An arginine projects from a helix of the target, a gamma-butyrobetaine hydroxylase-like N-terminal domain-containing protein from Pseudomonadota, offering a binder both a charged tip and a long stem to lean on. The binder here is a nanobody. Every structure and binding outcome below is a computer prediction, not a measurement.

Target sequence: MISPTEIVLDHPARTLTLSWPDGHTQRIGYAQLRVDCPCAECRKIRLDGGRVDARPDLTLDSLEAAGYGIRAVFGDGHARGIYPWPYLADMTARP

Starting nanobody: EVQLVESGGGLVQAGGSLRLFCAASGFTSGYIYSAWLRQAPGKRREWVALIESDGSTEYADSVKDRFTISRDNAKNTVSLQMNSLKPEDTAIYFCAREIRPGRVLWGQGTQVTVSS

Predicted starting complex, target first:
Amino acid sequence: MISPTEIVLDHPARTLTLSWPDGHTQRIGYAQLRVDCPCAECRKIRLDGGRVDARPDLTLDSLEAAGYGIRAVFGDGHARGIYPWPYLADMTARP
Amino acid sequence: EVQLVESGGGLVQAGGSLRLFCAASGFTSGYIYSAWLRQAPGKRREWVALIESDGSTEYADSVKDRFTISRDNAKNTVSLQMNSLKPEDTAIYFCAREIRPGRVLWGQGTQVTVSS
């Protein structure tokens, strides 16, 4: 299982930066992370043709280790998503 | 470009069975999950069954123990075995696949009609 070598939170910028073993870095906005939450509730919203809503000023209160990935705890109270390392690696930043 | 194509729909008597197939055309490297959804006349589309890339499955309560989602990695297909069909199962059935976080592909749908 490939996991990041470093994860850095930049709260003023509202971004998460992951450093990977192959040397590349990946930057994900908190709002993007929330929109792409992989929990069952958010998946069902997307499958129903809806969009998961995330304010641009959404905070990320914490990341919790889960061995195979991380659980993100957002300032809107949403904490149901565990993001596996392969899932994070495949996330594409959107402007 | 990857496209999803459903097949196997048709007319069946209540109590009968059907098997739906969802094939991915074109080159696909992987997916996060595949799902079946359905939309009955005048109703919202509803989620029916889901299979993760690791093989774990989940079902809506209305179809639990009657429907089985499975996959065939060699043929790059996902199927839905539907047993003990009821008139309430009448709907257009769609397959969907999340190929990247937040990017879901949809098929065109296949009609299933269950007569009483």

Numbering runs sequentially along each chain, not by an antibody scheme. The arginine is Arg43, and the starting nanobody covers it along with target Lys44 and Leu47, while the CDR1 and CDR3 loops also reach a patch around target Tyr87. Each design is built from and compared with the baseline, the best design so far.

Q: What happens when binder Glu52, in CDR2, changes to Gln?

A: Predicted binding is weaker, so Glu52 stays. Glutamate forms a salt bridge with target Arg43, whereas the glutamine design cannot be placed reliably. The two side chains are similar in shape, which suggests that the charge matters.

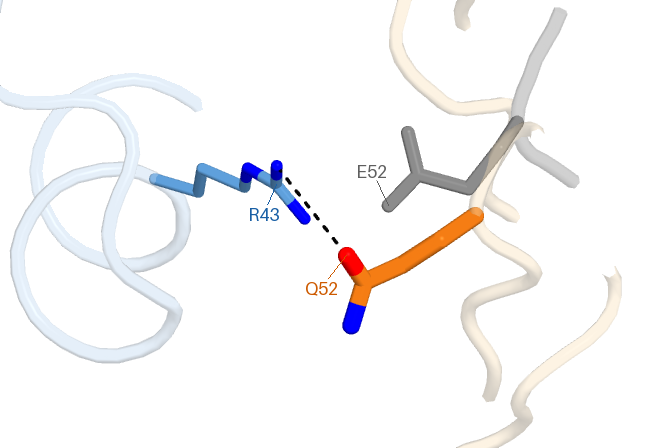
Glu52 to Gln beside target Arg43, with the old side chain gray, the new one orange and target residues blue. Here and below, any dashes link polar atoms that lie close in one sampled model; the discussion ignores those that don't recur across predictions.

Q: How does changing Gly102 to Pro in the binder's CDR3 fare?

A: It ranks worse and is dropped. Glycine grazes target Asp36, Arg46 and Tyr87, and with proline the binding position becomes uncertain. Proline restricts the backbone and lacks an amide hydrogen, either of which may be unsuitable here.

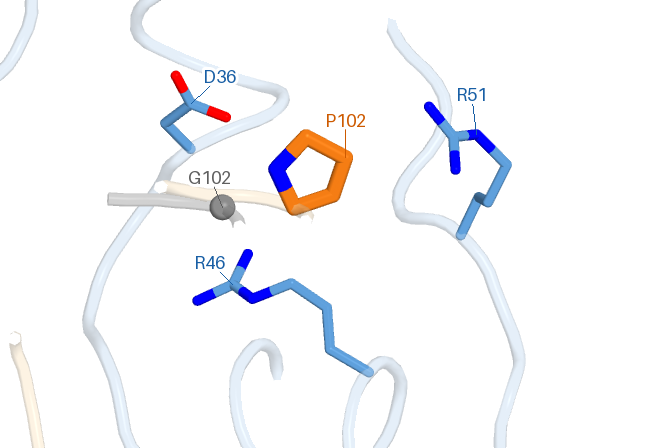
Gly102 to Pro near target Asp36, Arg46 and Arg51.

Q: What about Ser53 to Arg in CDR2, together with Gly102 to Ala?

A: The modelled interface improves, and both changes enter the baseline. Alanine settles against target Asp36 and Arg46, although binder Glu58 loses its salt bridge to target Lys44. Neither residue at 53 makes a lasting contact, so the added methyl is the likelier cause, though it is not tested alone.

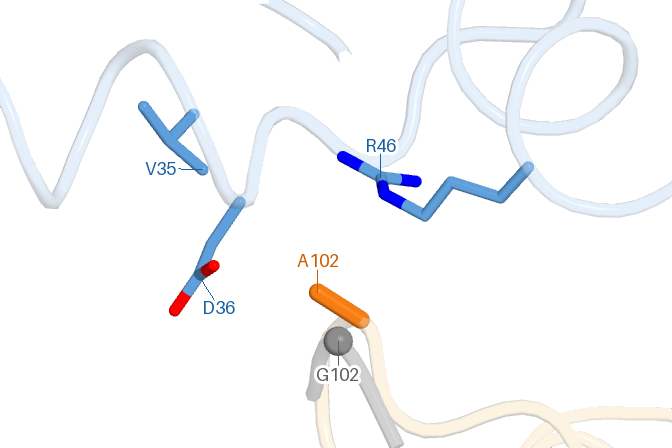
Gly102 to Ala with target Val35, Asp36 and Arg46.

Q: What follows from Tyr33 to His in CDR1, plus Glu98 to Asp in CDR3?

A: This is a far poorer predicted binder, and neither change is kept. Tyr33 lies against target Arg43 and Leu47, while Glu98 skims target Arg43, Arg46 and Tyr87. Their shorter replacements yield no dependable complex, perhaps for lack of reach, but either could be responsible.

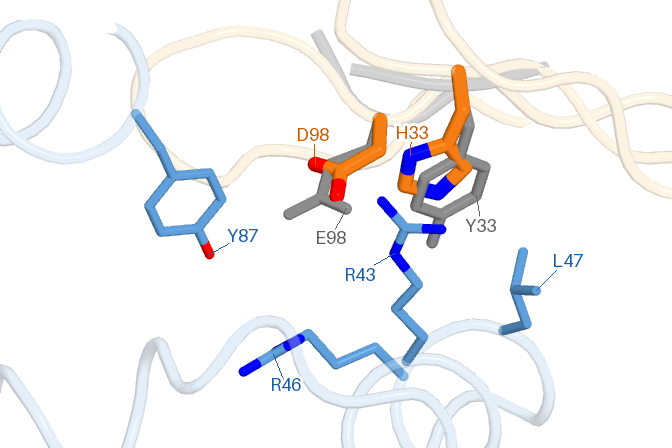
Tyr33 to His and Glu98 to Asp, overlaid on the earlier pose, with target Arg43, Arg46, Leu47 and Tyr87.

Q: And Ile32 to His in CDR1, with Val104 to Leu in CDR3?

A: The pair is predicted to strengthen binding and is carried forward. Histidine keeps isoleucine's contact with target Tyr87. Leucine, one carbon larger, rests on target Arg46 and Leu47, which valine hardly reaches. Hydrogen bonds also appear from binder Arg45 to the target Leu47 backbone, and from the binder Ala102 backbone to target Tyr87. Closer packing may explain the gain, though both changes could contribute.

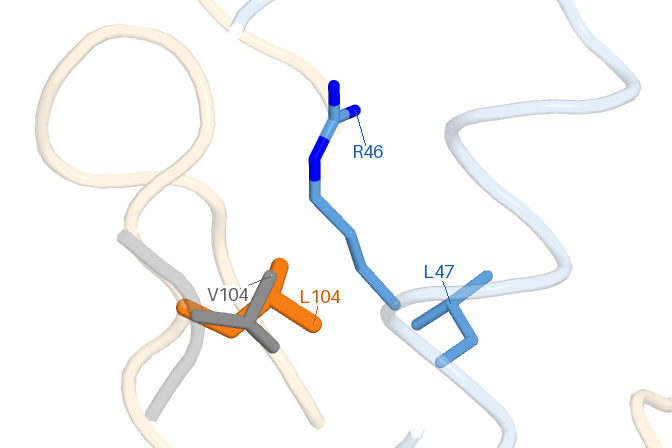
Val104 to Leu beside target Arg46 and Leu47.

Q: How does the binder respond to Leu50 to Phe in CDR2, with Ala102 to Pro?

A: Predicted binding is much weaker, and the baseline stands. Leu50 contacts target Arg43 in the baseline, but this design has no convincing placement. Phenylalanine may crowd that arginine, and proline cannot donate a backbone hydrogen bond to target Tyr87.

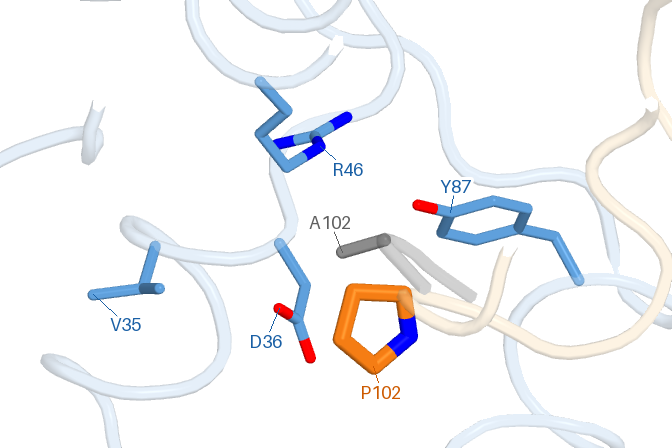
Ala102 to Pro among target Val35, Asp36, Arg46 and Tyr87.

Q: What does binder Arg53 to Asn do?

A: The design ranks about the same, so Arg53 remains. Neither side chain holds a consistent contact with the target, which fits the lack of effect.

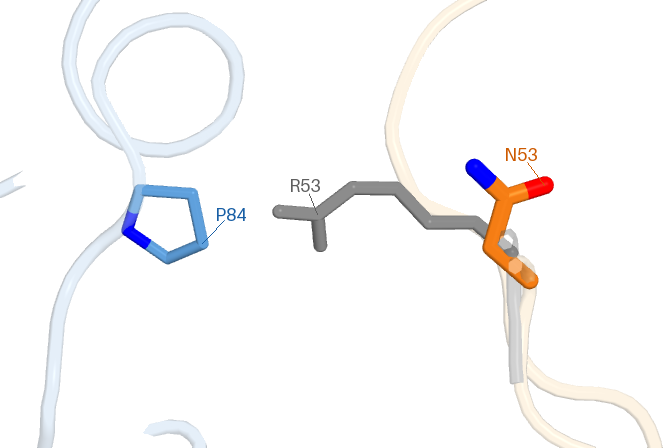
Arg53 to Asn with target Pro84.

Q: What is the effect of Tyr31 to Leu in CDR1?

A: Predicted binding is essentially unchanged, and the baseline keeps tyrosine. Leucine gives up the contact with target Pro86, and binder Arg45 loses its hydrogen bond to target Leu47, so neither interaction seems essential.

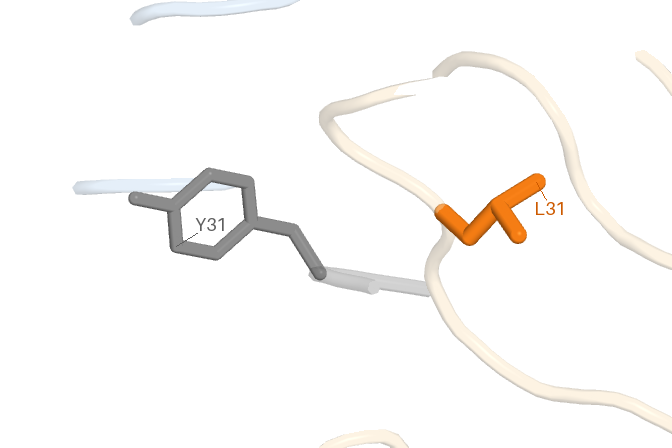
Tyr31 to Leu, with the old binder overlaid on the new pose.

Q: What comes of pairing Tyr33 to Asp with Ala102 to Val in the binder?

A: The modelled interface deteriorates sharply, and both are discarded. No trustworthy arrangement emerges. Aspartate might seem a partner for target Arg43, but it lacks the ring that covers that residue and target Leu47. Branched valine may also be too wide for alanine's place against target Asp36 and Arg46.

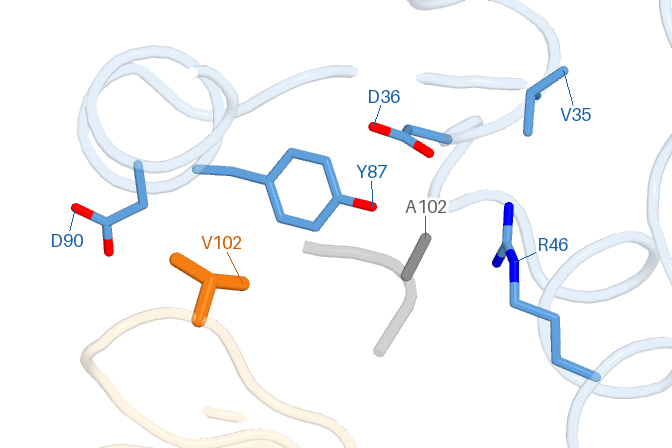
Ala102 to Val, overlaid on the earlier pose, with target Val35, Asp36, Arg46, Tyr87 and Asp90.

Q: How about binder Tyr33 to Leu, with Leu104 to Lys?

A: This design ranks far worse and is set aside. Its position on the target is unresolved. It removes the flat ring from target Arg43 and Leu47, and puts a positive charge where Leu104 meets target Arg46 and Leu47. Lost packing and repulsion are both plausible causes.

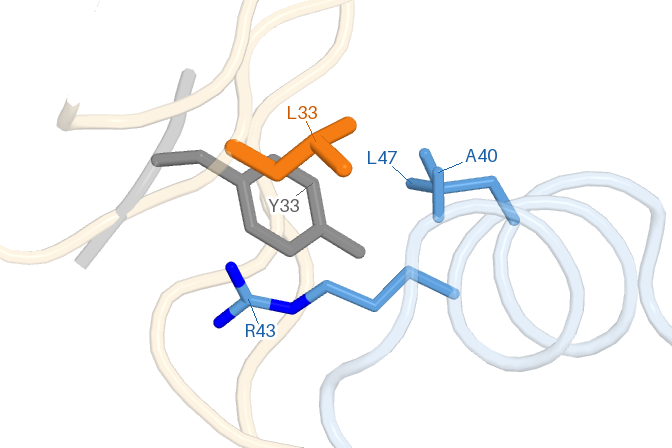
Tyr33 to Leu near target Ala40, Arg43 and Leu47.

Q: What if binder Tyr31 changes to Phe?

A: The result is a better predicted binder and becomes the baseline. Like leucine, phenylalanine leaves target Pro86, and the binder's Arg45 hydrogen bond disappears. This time, however, binder His32 gains a hydrogen bond to target Asp90, and binder Arg100 gains one to target Thr92. Phe31 has no stable contact of its own, so its benefit is probably indirect, perhaps through loop shape.

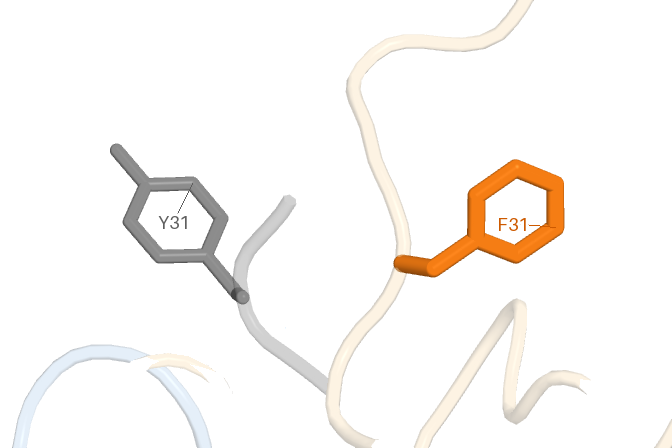
Tyr31 to Phe, with the old binder superimposed on the new pose.

Q: Where does Pro101 to Ala in CDR3 lead?

A: It is predicted to weaken binding, so proline stays. Proline nestles against target Tyr87, Asp90 and Met91. Alanine still touches Tyr87 and Met91 but trades packing on Asp90 for a backbone hydrogen bond, while binder Arg100 loses its bond to target Thr92. The new bond apparently cannot replace the ring's fit or stiffness.

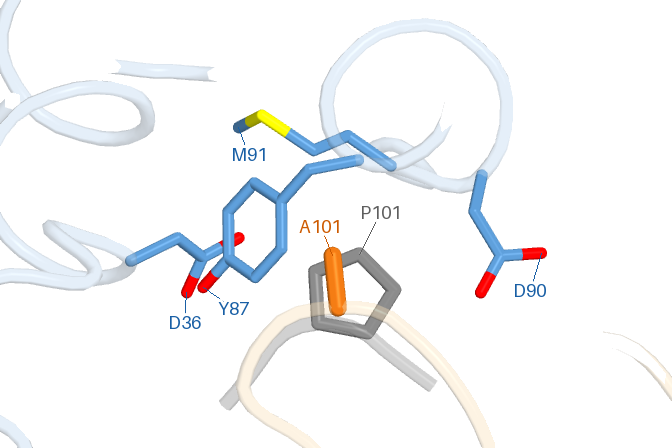
Pro101 to Ala with target Asp36, Tyr87, Asp90 and Met91.

Q: And Pro101 to Ile at the same position?

A: Predicted binding is far weaker, and proline again stays. Its contacts give way to a complex too uncertain to interpret. Taken with alanine, this suggests that the patch favors proline's particular shape over nonpolar character alone.

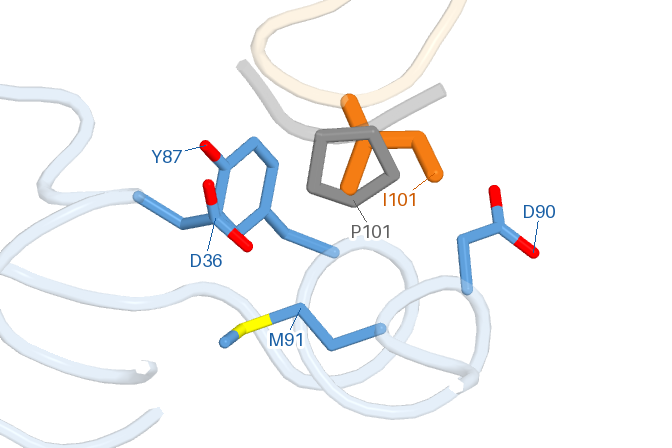
Pro101 to Ile with target Asp36, Tyr87, Asp90 and Met91.

Q: How do binder Arg53 to Lys and Ala102 to Val fare together?

A: They rank far worse and are not kept. Lysine brushes target Pro86 just as arginine does. Valine still meets target Asp36 and Arg46, but its backbone bond to target Tyr87 is gone. Binder Leu104 also parts from target Arg46, and binder Arg100 from target Thr92.

There are apparent gains: binder Trp47 and Glu58 engage target Lys44, and binder Arg103 moves away from the like-charged target Arg94. Valine's bulk may shift the whole binder, although its effect is not isolated.

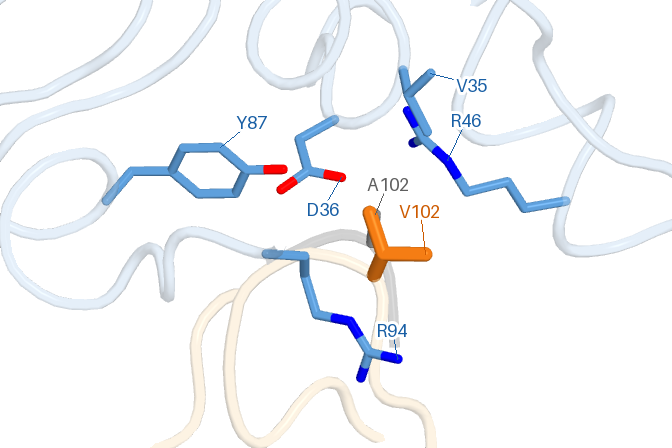
Ala102 to Val among target Val35, Asp36, Arg46, Tyr87 and Arg94.

Q: What happens with Leu50 to Gly in CDR2?

A: Predicted binding is stronger, and Gly50 joins the baseline. Leucine by now only grazes target Arg43, and glycine makes no persistent contact. The contacts do not explain the gain, though extra room near the arginine is one possibility.

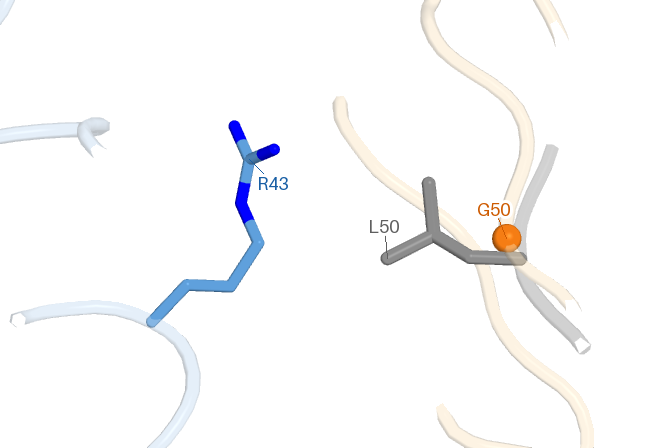
Leu50 to Gly beside target Arg43.

Q: What does binder Arg53 to Glu do?

A: The modelled interface deteriorates greatly, so arginine is retained. In this baseline Arg53 leans on target Pro86, whereas glutamate scarcely reaches target Tyr87. Binder Glu52 loses its salt bridge to target Arg43, and binder His32 leaves Tyr87. New contacts from binder Ala35 to target Leu47, and from binder Trp47 and Glu58 to target Lys44, do not compensate. Since neutral asparagine is tolerated in an earlier baseline, the trouble may be a second negative charge beside Glu52.

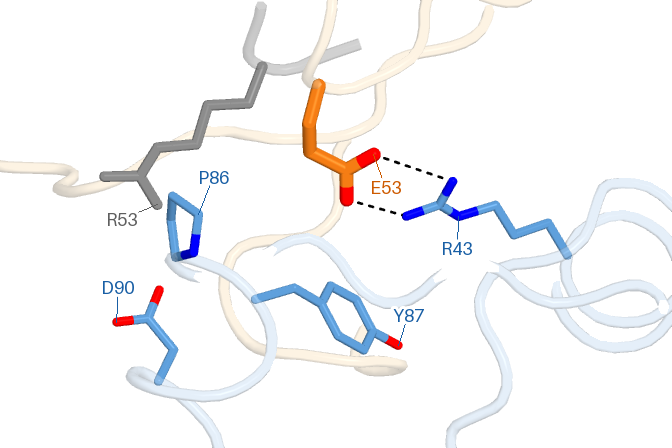
Arg53 to Glu with target Arg43, Pro86, Tyr87 and Asp90.

The best design overall is the one that introduces Gly50, and it also carries Phe31, His32, Arg53, Ala102 and Leu104. It is a far better predicted binder than the starting nanobody, and its interface is modelled with confidence.

Final nanobody: EVQLVESGGGLVQAGGSLRLFCAASGFTSGFHYSAWLRQAPGKRREWVAGIERDGSTEYADSVKDRFTISRDNAKNTVSLQMNSLKPEDTAIYFCAREIRPARLLWGQGTQVTVSS

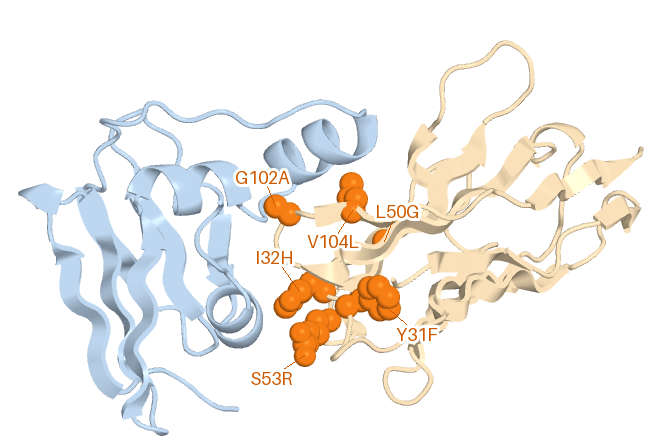
The final complex, with the target pale blue, the binder pale orange and side chains that differ from the start as orange spheres.

On this target, the predictions favor a binder that holds two patches at once. At the first, target Arg43 takes a negative charge from binder position 52 and a tyrosine ring from 33, while target Leu47 takes nonpolar side chains from binder positions 37, 104 and 106. At the second, around target Tyr87 and Asp90, binder Pro101 supplies a compact ring and His32 adds packing and a hydrogen bond. Binder Ala102 links the patches with a small side chain and a backbone free to hydrogen bond. Phe31 and Gly50 appear to help indirectly.

The predictions disfavor removing the binder's charge at 52, adding an acid at 53, replacing Pro101 or placing proline at 102. Replacing Tyr33, or using valine at 102 or lysine at 104, also looks costly, though that evidence comes only from paired changes. Contacts with target Lys44 seem a poor exchange for a hold on Arg43 and Tyr87.